# Reading a Helical Minibinder on an Acidic Carrier Domain

## The starting pose

The target is a carrier domain-containing protein from Haloarculaceae; the chain shown may be only one domain of it. Carrier domains typically ferry chemical intermediates on a flexible prosthetic arm.

Target sequence: MQSTAADQIESIISNRLHVEESGFDDETVITGEKLDAESLDIVEIAEAIDGELGVYLTVDDIEEMQTVGDLKSFVASELEGN

The binder is an 82-residue minibinder made of four helices.

Starting design: NNISSEEAEEVFDAVEEILKRYARNNPRYYAVFRRIIEQGRESGDVRYTLLRIRRRIEILGRDEPEEYEDILEEIDAAIAAQ

Modelled complex:
């Protein structure tokens, strides 16, 4: 498997929000018009990230994020920091 | 403190009933929390599981805190009893 954490996050977003990966990029706002994530979607995404990547997102972490790129950067930082 | 398997199951049963009442109009919501409880029943770690449930309710209520206030009181009471 050649998936990176960033690739896995894109797949998680695509699957939970029902938007093709070509329909968003790192600058796309997660709660914006393209992705339109609501709170339950964010819970599902957070649970999937925990299960697949072992990074546990809290509400405080989420409050600091706006875009897909913010989410990727946070997760990458957590994986590097152990 | 450690509790018996029977006591742990009673807590999980009680919390699951709380979540079922709250989620009666939102089957996705129940499915997420049911999975968290199932993981808790397998691990036997009641307090950790209750904290996981609480943390996800925090995400759900970030924009509507008053809607989730009663369920958080019930979950917090369960955590405090552990």
């Amino acid at each position: 498997m050649q998936s990176t954490a960033a690739d896995q996050i894109e797949s998680i977003i695509s699957n939970r929000l029902h938007v093709e990966e070509s329909g968003f990029d790192d600058e796309t706002v997660i709660t914006g018009e393209k992705l339109d994530a609501e709170s339950l979607d964010i819970v599902e995404i957070a649970e999937a990230i925990d299960g697949e990547l072992g990074v546990y997102l809290t509400v405080d972490d989420i409050e600091e994020m706006q875009t897909v790129g913010d989410l990727k950067s946070f997760v990458a930082s957590e994986l590097e920091g152990n | 403190n450690n509790i018996s398997s029977e006591e742990a199951e009673e807590v999980f049963d009680a919390v699951e009933e709380i979540l079922k009442r709250y989620a009666r109009n939102n089957p996705r919501y129940y499915a997420v929390f049911r999975r968290i409880i199932e993981q808790g029943r397998e691990s036997g770690d009641v307090r950790y599981t209750l904290l996981r449930i609480r943390r996800r309710i925090e995400i759900l209520g970030r924009d509507e805190p008053e809607e989730y206030e009663d369920i958080l009181e019930e979950i917090d009471a369960a955590i405090a009893a552990q």

Helices 2 and 3 of the binder face the target. On helix 3, the binder's Ile59 and Leu60 cover a nonpolar patch formed by the target's Leu40, Ile42, Val43, Val59 and Ile62. Around it lies acidic ground: binder Arg28 pairs with target Asp41 and Glu44, while binder Arg35, Arg52 and Arg56 pair with target Glu47. Arg55 leans on the target's Tyr56, Glu58 lies against Val59, and Arg62, in the loop after helix 3, hydrogen-bonds to Ser39.

Every structure here is a model, and every verdict on binding comes from a computed interface score, not a measurement. Each mutant is built on the incumbent, the best design so far.

## The end of helix 1 and the two facing helices

The first mutant has proline in place of Arg24, at the end of helix 1, and histidine in place of Tyr48, early in helix 3. It is superior by the score and becomes the incumbent. Neither position has a steady contact with the target before or after, so the contacts do not explain the gain.

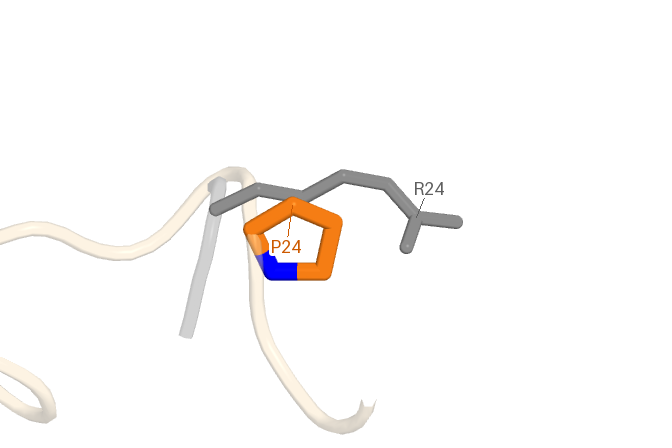
Proline in place of binder Arg24, with the old side chain in gray and the new one in orange; no target residue is close enough to be drawn in blue. These views use one predicted model apiece and draw its polar contacts as dashes; the text goes by what most predictions agree on, which may be fewer bonds.

Next come lysine in place of Arg28, methionine in place of Tyr29 and valine in place of Ile59. Predicted affinity is far lower, and the incumbent stays. The old residues hold Leu40, Asp41 and Glu44 from helix 2 and the nonpolar patch from helix 3; the mutant has no reliable docked model to compare. Valine is smaller than isoleucine, so it probably fills the patch less well, though three mutations share the result.

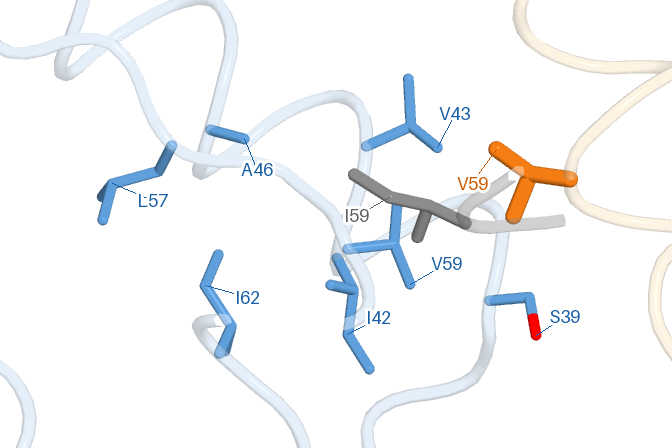
Valine in place of binder Ile59, near target residues including Ile42, Val43, Val59 and Ile62.

Another mutant carries leucine in place of Glu58, lysine in place of Ile59 and tryptophan in place of Leu60. The predicted effect is strongly negative, and the mutant is dropped. Ile59 normally touches the target's Ile42, Val43, Val59 and Ile62, and Leu60 touches Ser39, Leu40 and Val43. A charged lysine is likely a poor match for such nonpolar neighbors, but the binding arrangement is too uncertain to show which mutation matters most.

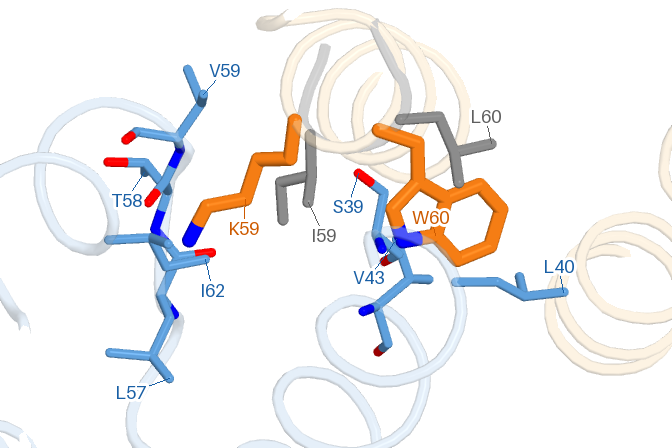
Lysine in place of binder Ile59 and tryptophan in place of Leu60, laid onto the earlier design's pose, near target Leu40, Val43 and Val59.

Leucine in place of Glu58 then appears with lysine in place of Arg62. This pair is far inferior by the score, so the incumbent holds. Both original residues lie against the target's Val59, and Arg62 also hydrogen-bonds to Ser39. Lysine keeps the positive charge but has fewer hydrogen-bonding groups than arginine, which may weaken that corner. No trustworthy pose remains to test the idea.

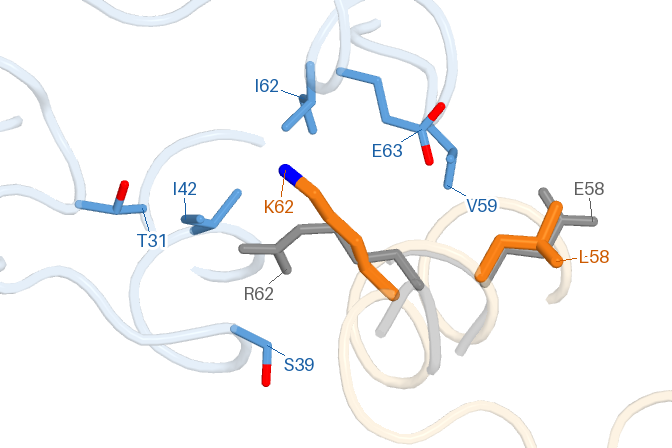
Lysine in place of binder Arg62 and leucine in place of Glu58, near target Ser39, Val59 and Glu63.

## The middle of helix 3

Here lysine replaces Arg52 and methionine replaces Arg56. Predicted affinity is lower, and the mutant is not kept. Lys52 still pairs with the target's Glu47 and adds Asp50, but Met56 keeps only Val43, giving up Glu47, Tyr56 and the backbone of Leu57. The pose shifts: Arg28 loses Asp41 and Glu44 and Ile59 loses Val59, while Arg35 gains Glu44, His48 gains Asp50 and Leu51's backbone gains a hydrogen bond to Tyr56. With gains and losses this mixed, the contacts give no clear reason for the drop.

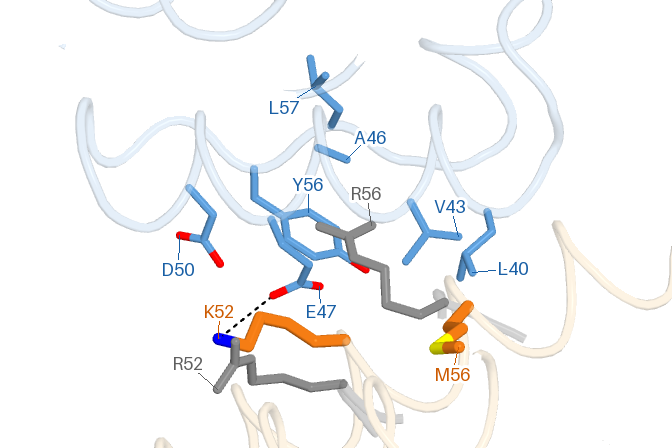
Methionine in place of binder Arg56 and lysine in place of Arg52, near target Val43, Glu47, Asp50 and Tyr56.

A triple mutant places lysine at Arg56, leucine at Ile59 and glycine at Leu60. By the score it is far inferior, and the incumbent is unchanged. Leu60 normally covers the target's Ser39, Leu40 and Val43. Glycine has no side chain to offer them, a plausible part of the loss, although the model cannot settle on a pose and the three mutations cannot be separated.

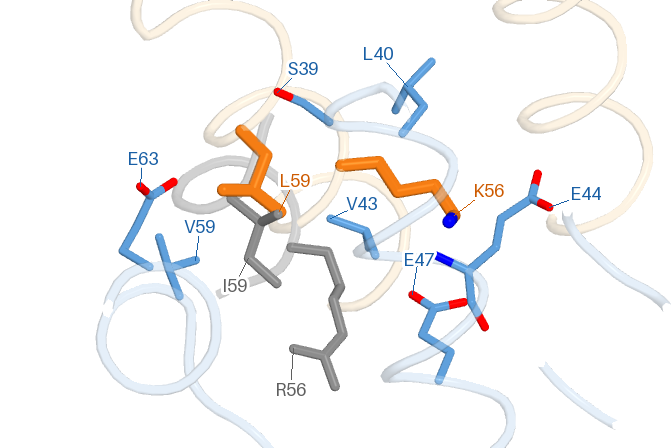
Leucine in place of binder Ile59 and lysine in place of Arg56, near target Leu40, Val43, Glu47 and Val59.

## The loop after helix 3 and its neighbors

In the next mutant, leucine stands in place of Phe12, lysine in place of Arg62 and glutamate in place of Asp76. The predicted effect is negative and large; nothing is carried forward. Phe12 and Asp76 have no steady target contact, so Arg62, with its hydrogen bond to Ser39 and its place against Val59, is the only interface residue altered. Lysine's fewer hydrogen-bonding groups may again matter, but a change inside the binder could also contribute.

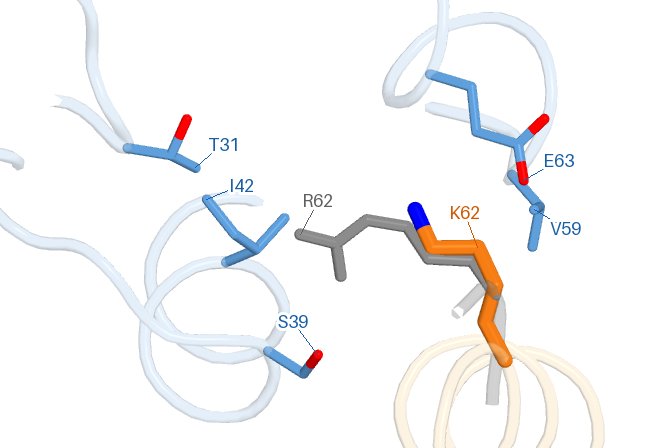
Lysine in place of binder Arg62, near target Ser39, Val59 and Glu63.

Lysine in place of Arg28 is now combined with tyrosine in place of Leu60. Predicted affinity falls far below the incumbent's, which remains in place. Arg28 starts out against Leu40 and paired with the target's Asp41 and Glu44; lysine preserves its charge. Tyrosine brings a polar hydroxyl toward nonpolar Leu40 and Val43, which may suit them poorly. Without a confident model, this stays a guess.

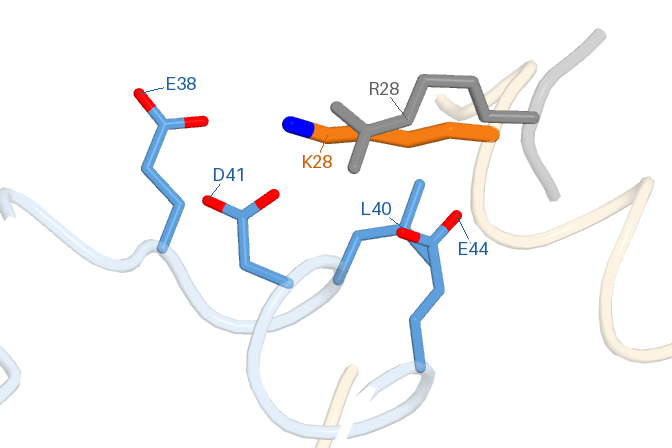
Lysine in place of binder Arg28, laid onto the earlier design's pose, near target Leu40, Asp41 and Glu44.

Three arginines change together in the following mutant: leucine in place of Arg28, histidine in place of Arg56 and lysine in place of Arg62. It is far inferior by the score and is set aside. The mutations touch three separate anchor points, at Asp41 and Glu44, at Glu47 and Leu57, and at Ser39. Since the predicted complex is unreliable, the contacts cannot say which change does the harm.

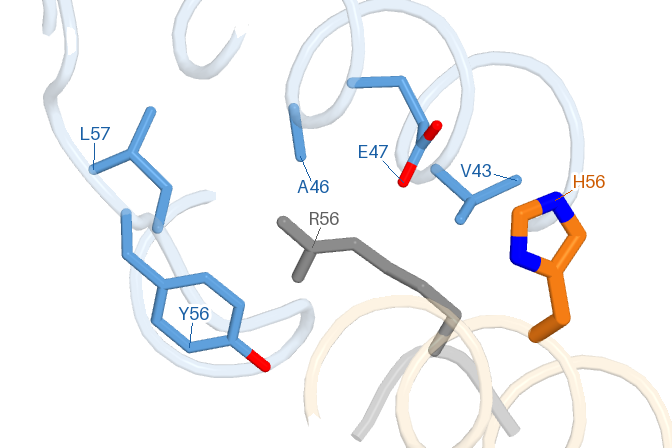
Histidine in place of binder Arg56, near target Val43, Glu47, Tyr56 and Leu57.

Arginine in place of Asn26, leucine in place of Glu58 and glutamate in place of Asp70 make the next mutant. The predicted effect is strongly negative, leaving the incumbent as it was. Asn26 only grazes the target's Leu40, Asp70 has no steady contact, and Glu58 rests against Val59. Nothing in these modest contacts accounts for so large a drop, and the mutant's own pose cannot be trusted.

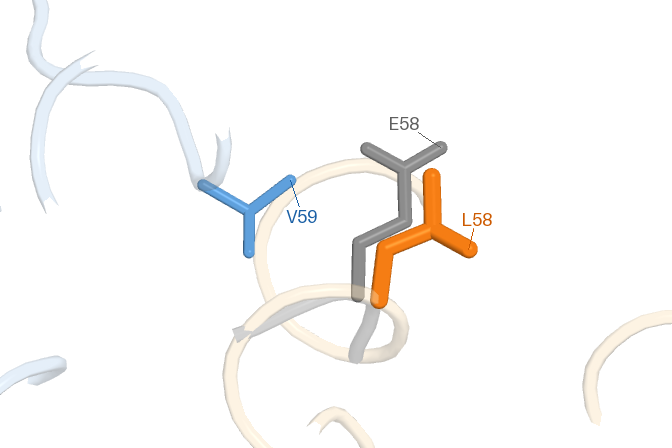
Leucine in place of binder Glu58, laid onto the earlier design's pose, near target Val59.

## Between Leu40 and Glu47

Asparagine in place of Arg56 is paired with lysine in place of Leu60. The score hardly moves, and the incumbent stays. Asn56 keeps the target's Val43 and trades the salt bridge with Glu47 for a hydrogen bond; Lys60 lets go of Leu40 and Val43 and only brushes Ser39. Arg28 and Ile59 lose contacts too, yet Tyr29 meets Ser39, Arg35 pairs with Glu44 and His48 hydrogen-bonds to Asp50. The new polar contacts may roughly offset the losses.

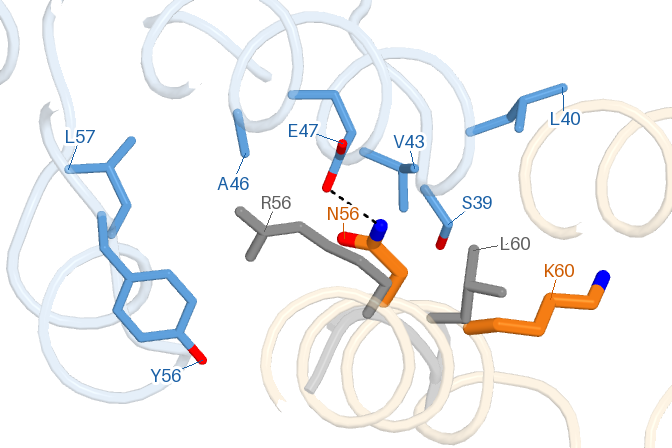
Asparagine in place of binder Arg56 and lysine in place of Leu60, near target Leu40, Val43 and Glu47.

Tyrosine in place of Arg55 comes with histidine in place of Arg62. This mutant is inferior by the score and goes no further. Tyr55 still leans on the target's Tyr56. His62 stays near Val59 and gains a hydrogen bond to Glu63, but loses the one to Ser39. Giving up two arginines probably costs favorable charge beside this acidic target.

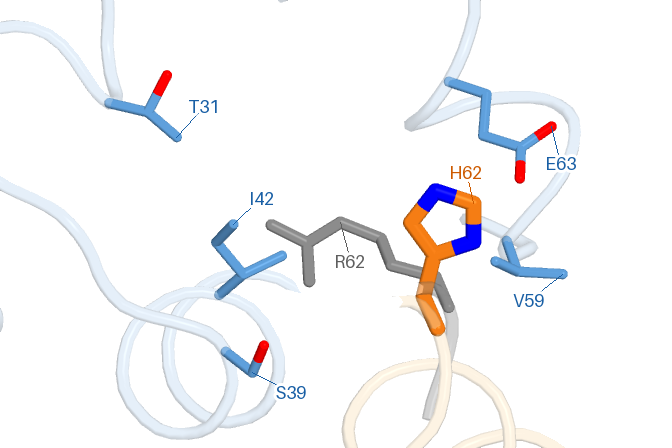
Histidine in place of binder Arg62, near target Ser39, Val59 and Glu63.

Aspartate replaces Tyr29 and leucine replaces Ile59 in another mutant. Predicted affinity is lower, so neither mutation is kept. Tyr29 lies on the target's Leu40, and Asp29 touches nothing steadily; a charged side chain is likely a poor partner for that leucine. Leu59 keeps Val43 and Val59 but loses Ile42 and Ile62. As the pose shifts, Arg28 loses all its contacts, while His48 reaches Asp50 and Leu51 meets Tyr56.

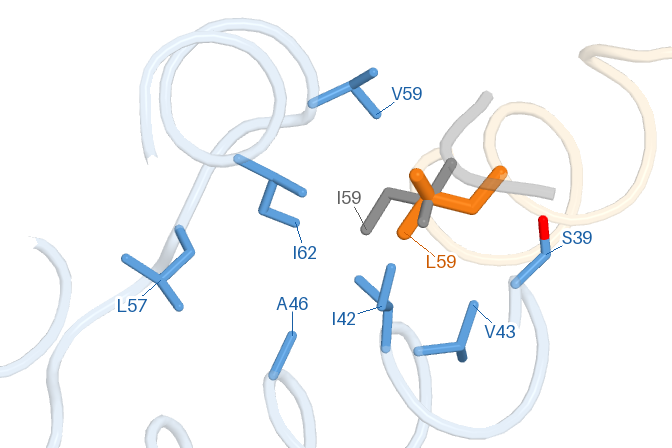
Leucine in place of binder Ile59, near target Ile42, Val43, Val59 and Ile62.

## The arginine row of helix 3

Three neighboring arginines change at once: histidine in place of Arg52, threonine in place of Arg55 and tyrosine in place of Arg56. The result is far inferior by the score, and the incumbent survives. His52 lies by the target's Asp50 and Tyr56, Thr55 hydrogen-bonds to Tyr56, and Tyr56 of the binder hydrogen-bonds to the backbone of Ala46 and Glu47. Contacts are plentiful, but both salt bridges to Glu47 are gone. Losing so much positive charge together is a likely cost.

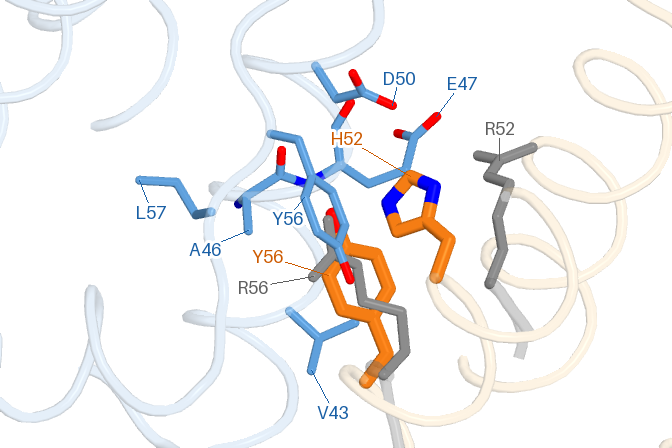
Tyrosine in place of binder Arg56 and histidine in place of Arg52, near target Val43, Glu47, Asp50 and Tyr56.

Lysine in place of Arg28, valine in place of Arg52 and glutamine in place of Glu58 follow. Predicted affinity is far lower; the incumbent does not change. Arg52 pairs with the target's Glu47, and valine has no charge with which to do so, a probable contributor. The docked arrangement is lost, however, so the other two mutations cannot be cleared.

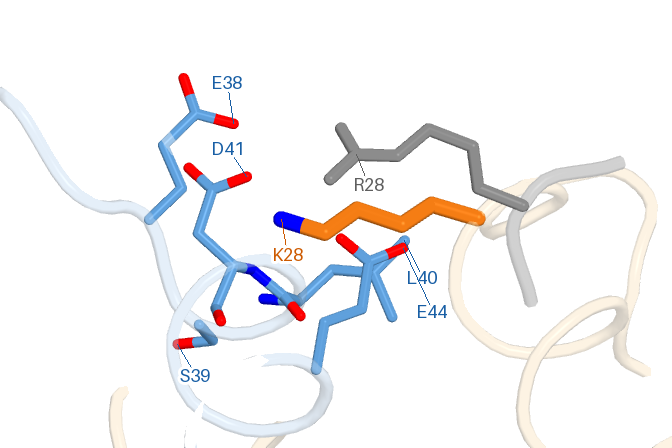
Lysine in place of binder Arg28, laid onto the earlier design's pose, near target Leu40, Asp41 and Glu44.

Valine in place of Arg52 returns, now with methionine in place of Arg55 and asparagine in place of Arg56. Once more the predicted effect is negative and large, and the mutant is rejected. The three arginines together serve Glu47, Tyr56, Val43 and the backbone of Leu57. Their replacements are all uncharged, which probably suits Glu47 badly, but no firm pose shows what remains.

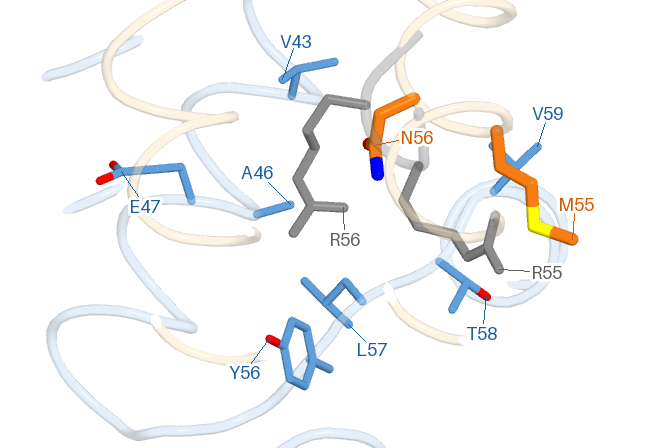
Asparagine in place of binder Arg56 and methionine in place of Arg55, near target Val43, Glu47, Tyr56 and Leu57.

## The nonpolar patch and the outer helices

This mutant has lysine in place of Asn26, alanine in place of Arg56 and phenylalanine in place of Leu60. It is superior by the score and becomes the new incumbent. Ala56 keeps only the target's Val43, while Phe60 holds the same three residues as Leu60: Ser39, Leu40 and Val43. Arg28 loses its salt bridges and Ile59 loses Val59, but Arg35 now pairs with Glu44 and His48 reaches Asp50 and Tyr56. Phenylalanine's larger nonpolar surface may help, though the three mutations are not separated.

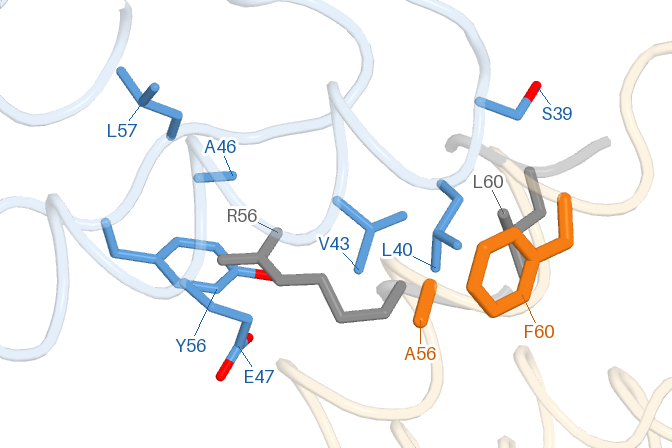
Alanine in place of binder Arg56 and phenylalanine in place of Leu60, near target Leu40, Val43 and Glu47.

On that background, phenylalanine replaces Tyr22, leucine replaces Glu58 and lysine replaces Glu69. Predicted affinity is higher, and all three mutations are carried forward. Positions 22 and 69 have no steady target contact. Leu58 keeps Glu58's place against the target's Val59, where a nonpolar side chain is plausibly the better match. Elsewhere, Leu51 loses its side-chain contact with Tyr56 and Arg62 its salt bridge with Glu63.

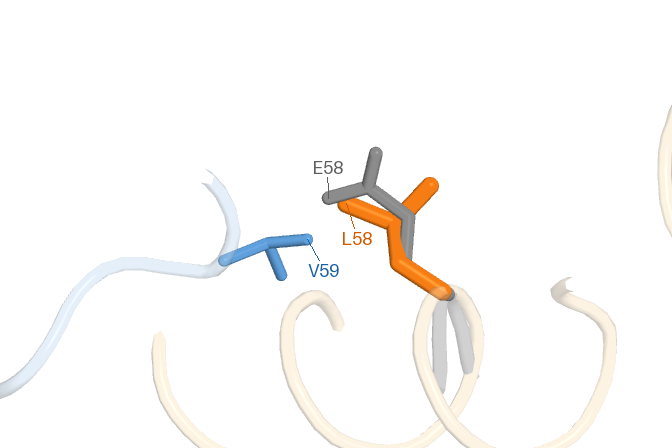
Leucine in place of binder Glu58, near target Val59.

Proline in place of Ser5 and valine in place of Ile71 make up the next mutant. The predicted effect is close to nil, and the incumbent stays. Neither position meets the target before or after, which fits the flat result.

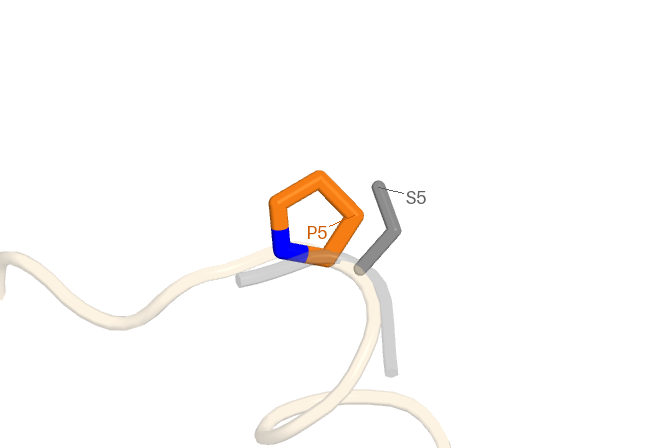
Proline in place of binder Ser5; no target residue is close enough to be drawn.

The last incumbent, the mutant with Leu58, is the best design overall, and by the score it is far superior to the start.

Final design: NNISSEEAEEVFDAVEEILKRFAPNKPRYYAVFRRIIEQGRESGDVRHTLLRIRRAILIFGRDEPEEYKDILEEIDAAIAAQ

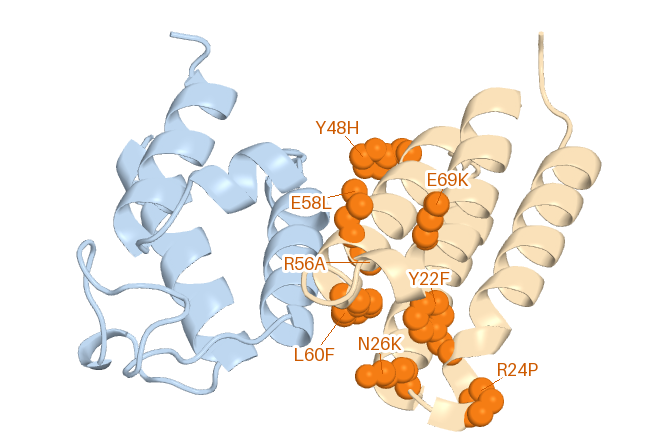
The whole final complex, with the target in pale blue, the binder in pale orange and the side chains that differ from the start as orange spheres.

## What this target wants from a binder

The predictions favor a nonpolar center with positive charge around it. At position 60, phenylalanine is in the best design, covering the target's Ser39, Leu40 and Val43; mutants with glycine, tyrosine or tryptophan there do badly, always alongside other mutations. Position 59 favors isoleucine, since every mutant with valine, leucine or lysine there scores lower. Leucine at 58 suits Val59 in the final background, but three earlier mutants carrying it fail, so its value may depend on its companions.

For the acidic side, the final model keeps Arg35 on Glu44, Arg52 on Glu47 and Asp50, and Arg55 on Glu47 and the backbone of Leu57. Every mutant that replaces Arg52 or Arg55 scores lower, so stripping charge from this row is best avoided. Position 56 is different: alanine is accepted there, and Arg56's own salt bridge is dispensable. His48 adds a hydrogen bond to Asp50.

Arg28 and Arg62 are best left alone, as every mutant altering either one scores lower, yet Arg28's salt bridges are absent from the best model. None of these mutations is tested by itself, so each lesson is a computed tendency, not proof of binding.